Designing a minibinder against the flagellar protein FlgN

The target is FlgN from Gammaproteobacteria: MSKAIDRVRQLITGINQDVVSWEQMEQLLTEQNSNLIRRNNPAIHHNNEQQVQLLHTLRGRAELRVKLLHSLGLKANSDDLKRLASKLPDAASDALLAQWHRLERSVVRCKKLNDHNGRLLANQQLLIRRLLNTQEDFYQPAT

The starting binder has 66 residues: MIDFDDLLEEFDKIAEMIEEAEEDGDDDIVDELRIEALRGLLRMLNIMIKYAPRPYYSVEFPDDDD

Backbone model:
Amino acid sequence: MSKAIDRVRQLITGINQDVVSWEQMEQLLTEQNSNLIRRNNPAIHHNNEQQVQLLHTLRGRAELRVKLLHSLGLKANSDDLKRLASKLPDAASDALLAQWHRLERSVVRCKKLNDHNGRLLANQQLLIRRLLNTQEDFYQPAT
Amino acid sequence: MIDFDDLLEEFDKIAEMIEEAEEDGDDDIVDELRIEALRGLLRMLNIMIKYAPRPYYSVEFPDDDD
């Protein structure tokens, strides 16, 4: 059995796991939005812990993915991934590309949610600071 | 370049401080620390979004999350 085949299988498994993980992140970010609006601080705490655990997992998987691609002689870009997919049997290629599209949509949604929650937090903190003290501007919200 | 490991280490330190503040009953400090942890989390996720899924992802994001 070729080591290249094993590396391709690991790559496909990692993509499938990423789809699950990023969709879990979508759920956490949606809950974060609600927790911020409701100012439910214990729920914010629990959500923070869940997100950091998932980020740790995602980072480790991303590092492994780069190593797998480099070991296959690929430069870890979308063109080389599409080229790899085109060399797979049709069913495997179709499944891989479907999961790739699903992953991309999930990541885009996570970006939008994260940006929205960041702006929401910044606006809440700016308003609170104005109500308590208007003489100094110690916080510059990230937007 | 913001280092993801530095942000993660800071998050863990804040989590320990939250536990101590909770034991002390300092609700205002707990709330402040939870917000600081959340700020770090937003930055860590933005780093992960930009760099972790690159081989599967071709849509451009704004570079700026401030």
């Amino acid at each position: 059995m070729s080591k290249a085949i094993d590396r391709v299988r690991q790559l496909i498994t990692g993509i499938n796991q990423d789809v699950v993980s990023w969709e879990q992140m979508e759920q956490l970010l949606t809950e974060q939005n609600s927790n911020l609006i409701r100012r439910n601080n214990p729920a914010i705490h629990h959500n923070n812990e869940q997100q950091v655990q998932l980020l740790h997992t995602l980072r480790g998987r991303a590092e492994l993915r780069v190593k797998l691609l480099h070991s296959l002689g690929l430069k870890a870009n979308s063109d080389d991934l599409k080229r790899l997919a085109s060399k797979l049997p049709d069913a495997a290629s179709d499944a891989l590309l479907a999961q790739w599209h699903r992953l991309e949509r999930s990541v885009v949604r996570c970006k939008k949610l994260n940006d929205h929650n960041g702006r929401l937090l910044a606006n809440q903190q700016l308003l609170i600071r104005r109500l308590l003290n208007t003489q100094e501007d110690f916080y510059q919200p990230a937007t | 370049m913001i280092d993801f490991d530095d942000l993660l280490e800071e998050f863990d330190k804040i989590a320990e401080m939250i536990e101590e503040a909770e034991e002390d009953g300092d609700d205002d400090i707990v709330d402040e620390l939870r917000i600081e942890a959340l700020r770090g989390l937003l930055r860590m996720l933005n780093i992960m979004i930009k760099y972790a899924p690159r081989p599967y992802y071709s849509v451009e994001f704004p570079d700026d999350d401030d």

The site on FlgN is largely helical. Nonpolar residues such as W22, M25, L29, L55 and L121 lie among polar ones such as E49, R59, N114 and Q125. The binder meets this surface with two helices and a trailing loop. All structures and changes in binding described here are computed predictions, not measurements. Each round edits the running best, initially the starting binder, and every edit names a binder residue.

What do larger side chains do in I35→W + F61→W? I35, in the second helix, rests against target L121 and Q125, while F61, in the loop, lies on target V108 and K111. The modelled interaction gets weaker, and the edits are dropped. W35 keeps target L121 and trades Q125 for L36, Q124 and I128, while W61 retains the old partners. Binder L38 loses target L36, so the bulky W35 may be displacing a neighbour.

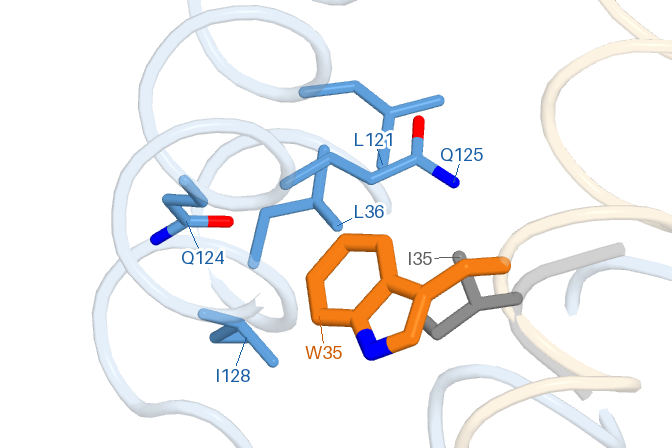
I35→W beside target L36, L121, Q124, Q125 and I128, with the old side chain gray, the new one orange and target residues blue. Dashes in these pictures mark polar contacts in a single prediction; the description keeps to bonds found in a majority of the models.

How does the first helix respond to F4→L + F11→L? F4 touches target R59, and F11 covers target N48, E49 and V52. This design comes out far behind in the prediction and is set aside. It cannot be placed reliably on the target, so there are no new contacts to read. Leucine may offer too little surface to replace one or both rings.

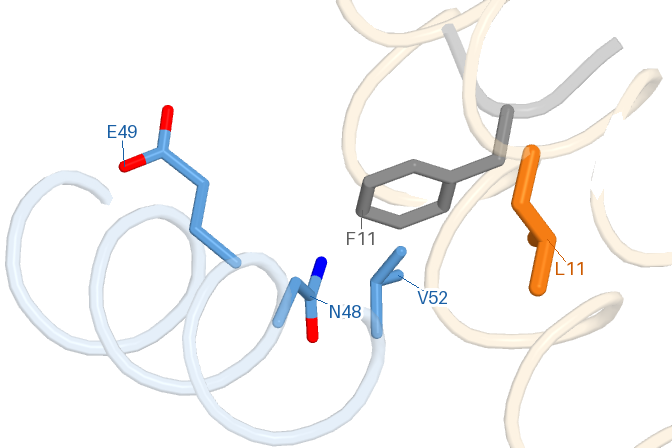
F11→L with target N48, E49 and V52.

What happens when F4→D + Y57→R introduces charges? F4 lies against target R59, and loop residue Y57 against target E104 and V107. The variant is predicted to bind more weakly, so the starting binder stays. D4 forms a salt bridge with target R59, but R57 only grazes target S78 and E104. The binder shifts and sheds loop contacts, which may cost more than the charge pair supplies.

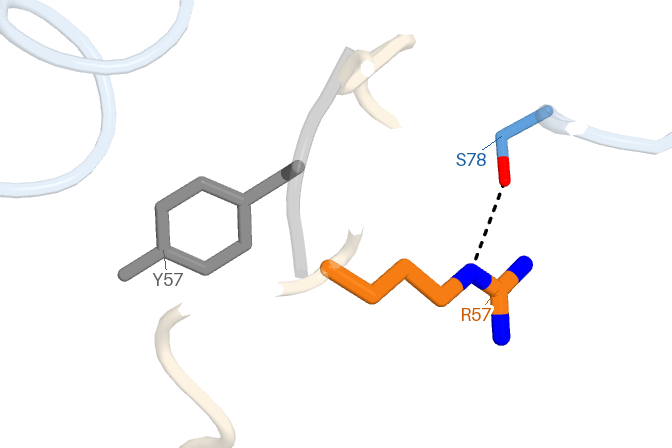
Y57→R near target S78, with the old binder laid onto the new pose.

Where does R34→L + M44→W lead? In the second helix, R34 contacts target N41 and H45, and M44 just reaches target V52 and L55. The pair comes out behind in the prediction and is discarded. L34 keeps the same partners, and W44 settles against target V52 and L55. The contacts do not explain the loss.

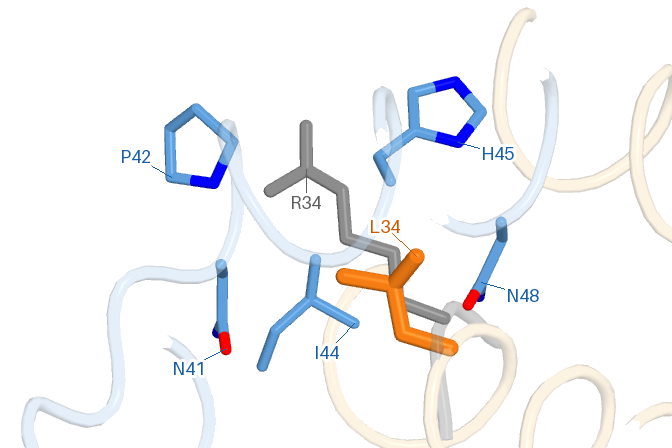
R34→L among target N41, P42, I44, H45 and N48.

What about the more polar pair F11→Y + P55→D? F11 sits on target N48, E49 and V52, and loop residue P55 touches target A76. The modelled interaction gets stronger, and both edits enter the running best. Y11 still covers target N48 and V52 and now hydrogen-bonds to E49, while D55 only brushes target S78. Tyrosine plausibly helps by keeping the ring and offering a hydroxyl to the carboxylate, though the round does not separate the edits.

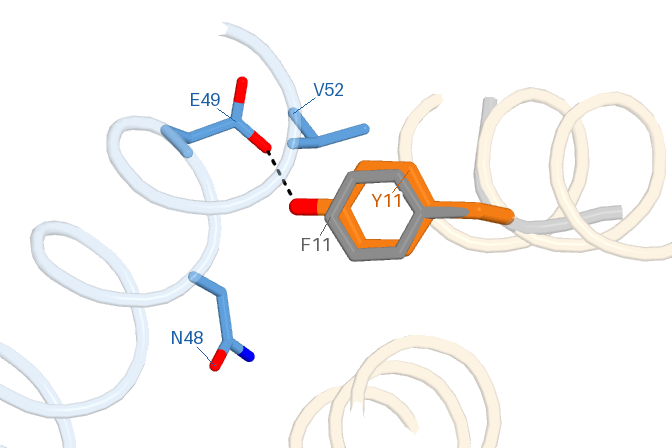
F11→Y with target N48, E49 and V52.

How does the second helix fare with L42→M + I49→A? L42 makes a backbone hydrogen bond to target N114, and I49 leans on target W22, V107 and K111. The design is predicted to bind more tightly, and both edits carry forward. M42 keeps the bond and lies along target N114, N117, G118 and L121, whereas A49 hardly reaches target W22 and V107. Binder R39 also gains a hydrogen bond to target Q125. Flexible methionine may fit this stretch well, or the small alanine may let the helix settle.

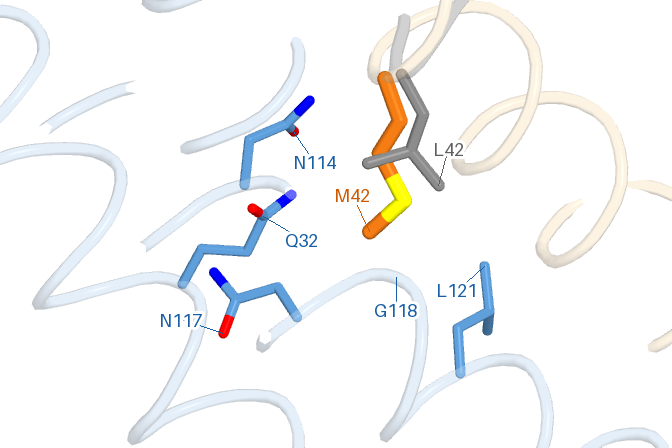
L42→M beside target Q32, N114, N117, G118 and L121.

What follows from Y11→P + I35→L? Y11 hydrogen-bonds to target E49 and touches V52, while I35 meets target L121 and Q125. The prediction puts this variant far behind, leaving the running best unchanged. No dependable bound arrangement emerges. Proline is the likelier cause, since it removes the ring and hydroxyl and tends to break helices, but L35 may contribute.

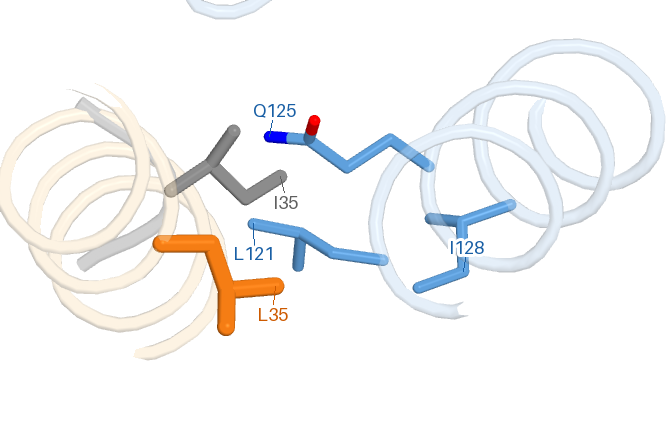
I35→L with target L121, Q125 and I128.

Which way does D31→E + Y56→V move things? D31, in the second helix, has no consistent partner in the running best, and loop residue Y56 rests on target W100. The pair comes out ahead in the prediction and joins the running best. E31 forms a salt bridge with target R39 and touches target I128, while V56 only skims target S78. Glutamate's extra carbon probably brings its charge within reach of the arginine, although the loop edit could also matter.

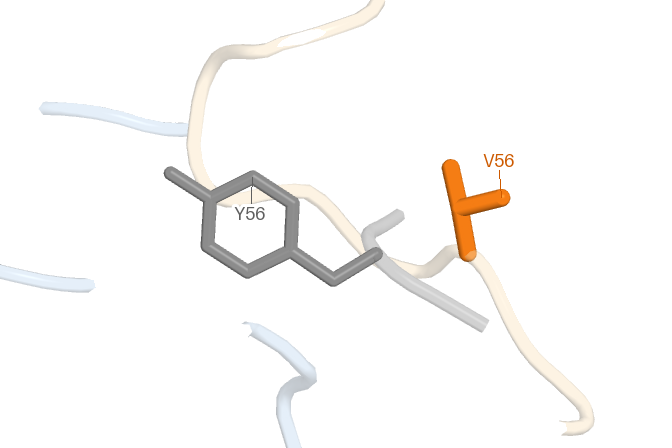
Y56→V with the old binder laid onto the new pose and no target residue close enough to draw.

What is the effect of I35→M + Y57→I? I35 contacts target L121 and Q125, while Y57 now has no lasting hold on the target. Predicted binding is weaker, and neither edit is kept. M35 moves to target I44, which binder L38 no longer touches, and I57 remains unengaged. The loss may come from position 35 leaving its former partners.

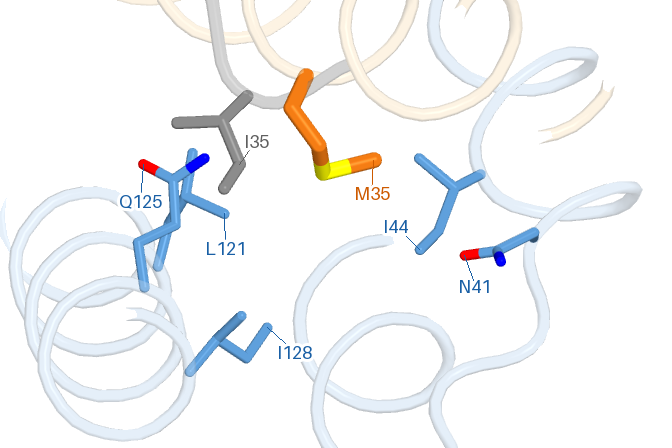
I35→M among target N41, I44, L121, Q125 and I128.

How do small polar residues behave in R39→S + L45→N? In the second helix, binder R39 hydrogen-bonds to target Q125, and L45 nestles among target W22, M25, L29, L55 and N114. The modelled interaction gets much weaker, so the running best stands. The binder sits differently, with S39 still bonded to target Q125 and N45 hydrogen-bonding to target N114 and touching L121. Those bonds apparently cannot make up for vacating the nonpolar pocket.

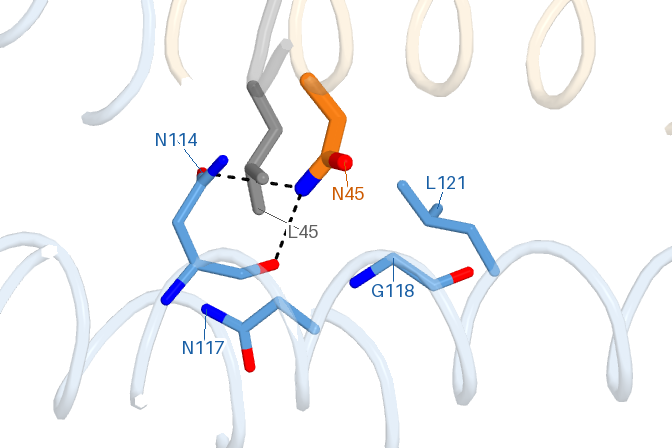
L45→N near target N114, N117, G118 and L121, with the old binder laid onto the new pose.

What does A52→S + F61→M do in the loop? A52 touches target W22 and V107, and F61 no longer has a regular partner. Predicted binding is about the same, and the edits are not adopted. S52 keeps target V107, while M61 stays free. A small replacement at 52 and a swap at an unengaged position probably disturb little.

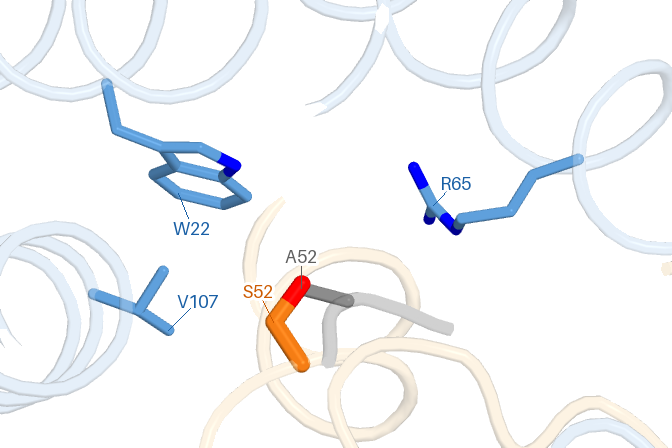
A52→S with target W22, R65 and V107.

How do methionines compare in F4→M + I35→M? F4 now lies across target L55 and R59, and I35 across target L121 and Q125. The variant is predicted to bind far more weakly and is dropped. M4 scarcely reaches target R59, while M35 this time keeps the old partners. Binder L45 also loses target L55, and binder N46 its hydrogen bond to target N114. The earlier pair containing I35→M cost less, which suggests that removing the F4 ring adds to the damage.

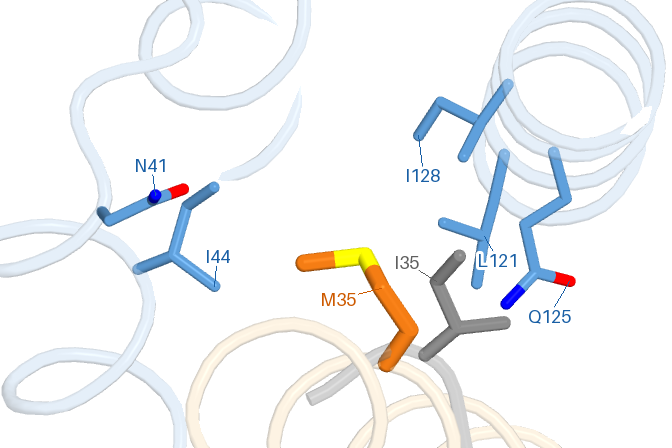
I35→M beside target N41, I44, L121, Q125 and I128.

What comes of replacing arginines with R39→G + R54→W? Binder R39 hydrogen-bonds to target Q125, while loop residue R54 lightly brushes target W100, E104 and V107. The design falls far behind in the prediction and goes no further. G39 loses the bond and only grazes target L121, W54 meets target A76, and the binder shifts. Glycine may loosen the second helix, or tryptophan may pull the loop into another position.

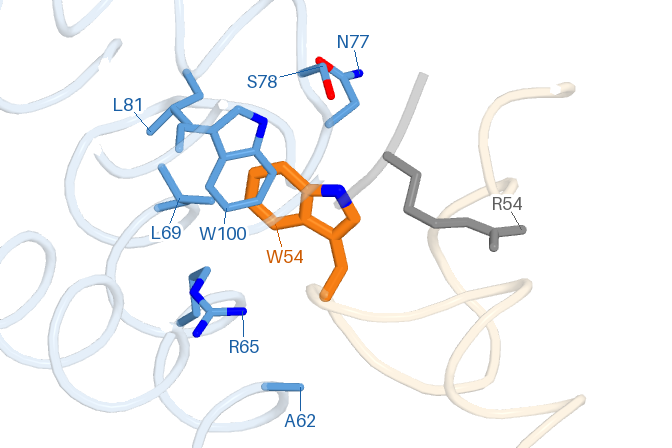
R54→W near target R65, N77, S78, L81 and W100, with the old binder laid onto the new pose.

How does the loop take P53→L + D55→N? P53 rests on target R65, W100 and L103, and D55 sits near target E104, another negative charge. The modelled interaction is essentially unchanged, and the running best is retained. L53 moves to target V107 and V108, while N55 makes only glancing contacts, including target R65 and W100. Relief of the repulsion may offset the loss of proline's contacts, or neither may matter much.

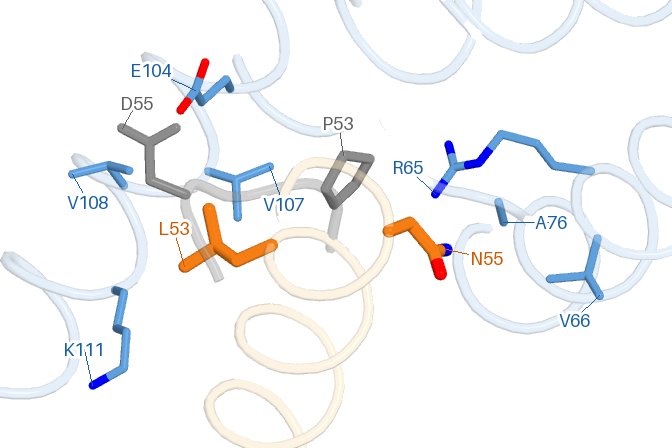
P53→L + D55→N with target R65, A76, E104, V107 and V108, the old binder laid onto the new pose.

What results from F4→I + L45→K? F4 covers target L55 and R59, and L45 contacts target W22, M25, L29, L55 and N114. Predicted binding becomes much weaker, and the pair is discarded. I4 keeps only target R59. K45 stays in the pocket and hydrogen-bonds to target Q51 and N114, but loses W22. Burying a charge among nonpolar residues is probably costly, and the missing ring at position 4 may add to that.

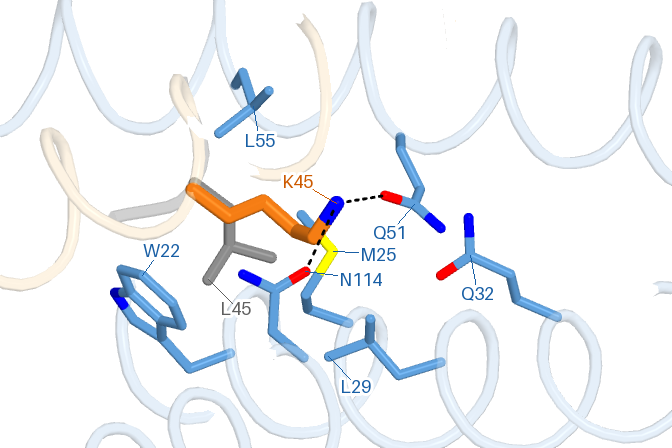
L45→K among target W22, M25, L29, Q32, Q51, L55 and N114.

What does L8→Q + Y11→F mean for the first helix? L8 makes faint contact with target V52 and H56, while Y11 hydrogen-bonds to target E49 and rests on V52. The variant comes out far behind in the prediction and is not kept. Q8 touches target V52, and F11 covers target N48 and V52 without bonding to E49. This fits a useful role for the hydroxyl, though polar glutamine beside a valine could share the blame.

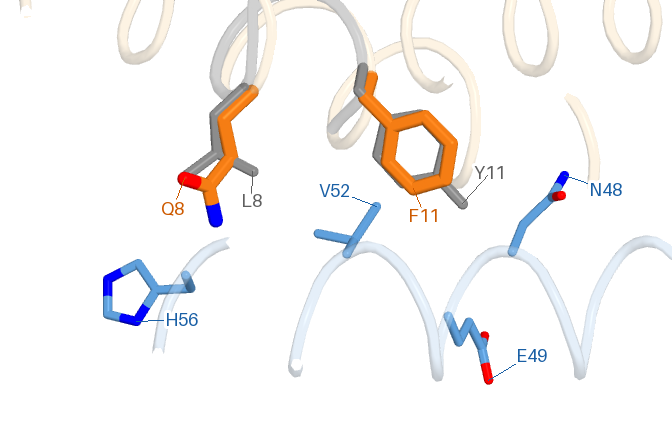
L8→Q + Y11→F with target N48, E49, V52 and H56.

The overall best design carries F11→Y + D31→E + L42→M + I49→A + P55→D + Y56→V. It is predicted to bind far more tightly than the start, and its interface is modelled with confidence.

Its sequence is: MIDFDDLLEEYDKIAEMIEEAEEDGDDDIVEELRIEALRGLMRMLNIMAKYAPRDVYSVEFPDDDD

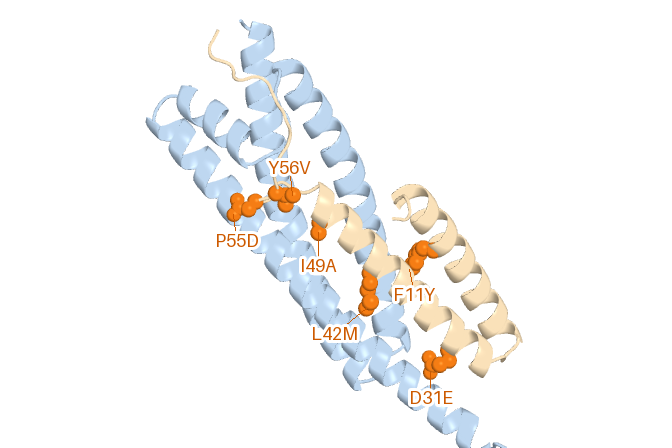
The final complex, with the target pale blue, the binder pale orange and side chains that differ from the start as orange spheres.

Against FlgN, the predictions favor a nonpolar face on the binder's second helix. Leucine at 45 fills the pocket around target W22, M25 and L29, methionine at 42 spans target N114 to L121, and isoleucine at 35 meets target L121 and Q125. Binder L38, L41 and M48 extend this face, though they go untested. On the first helix, the favored residues are aromatic: phenylalanine at 4 against target L55 and R59, and tyrosine at 11 reaching target E49.

Around that core, the predictions favor polar side chains long enough to reach a partner, with binder E31 meeting target R39 and binder R39 meeting target Q125. The loop appears more tolerant of change. Because the edits come in pairs, each preference is an inference, but the predictions argue against a polar or charged residue at 45, losing the ring at 4 or 11, replacing isoleucine at 35, and putting proline or glycine into the helices.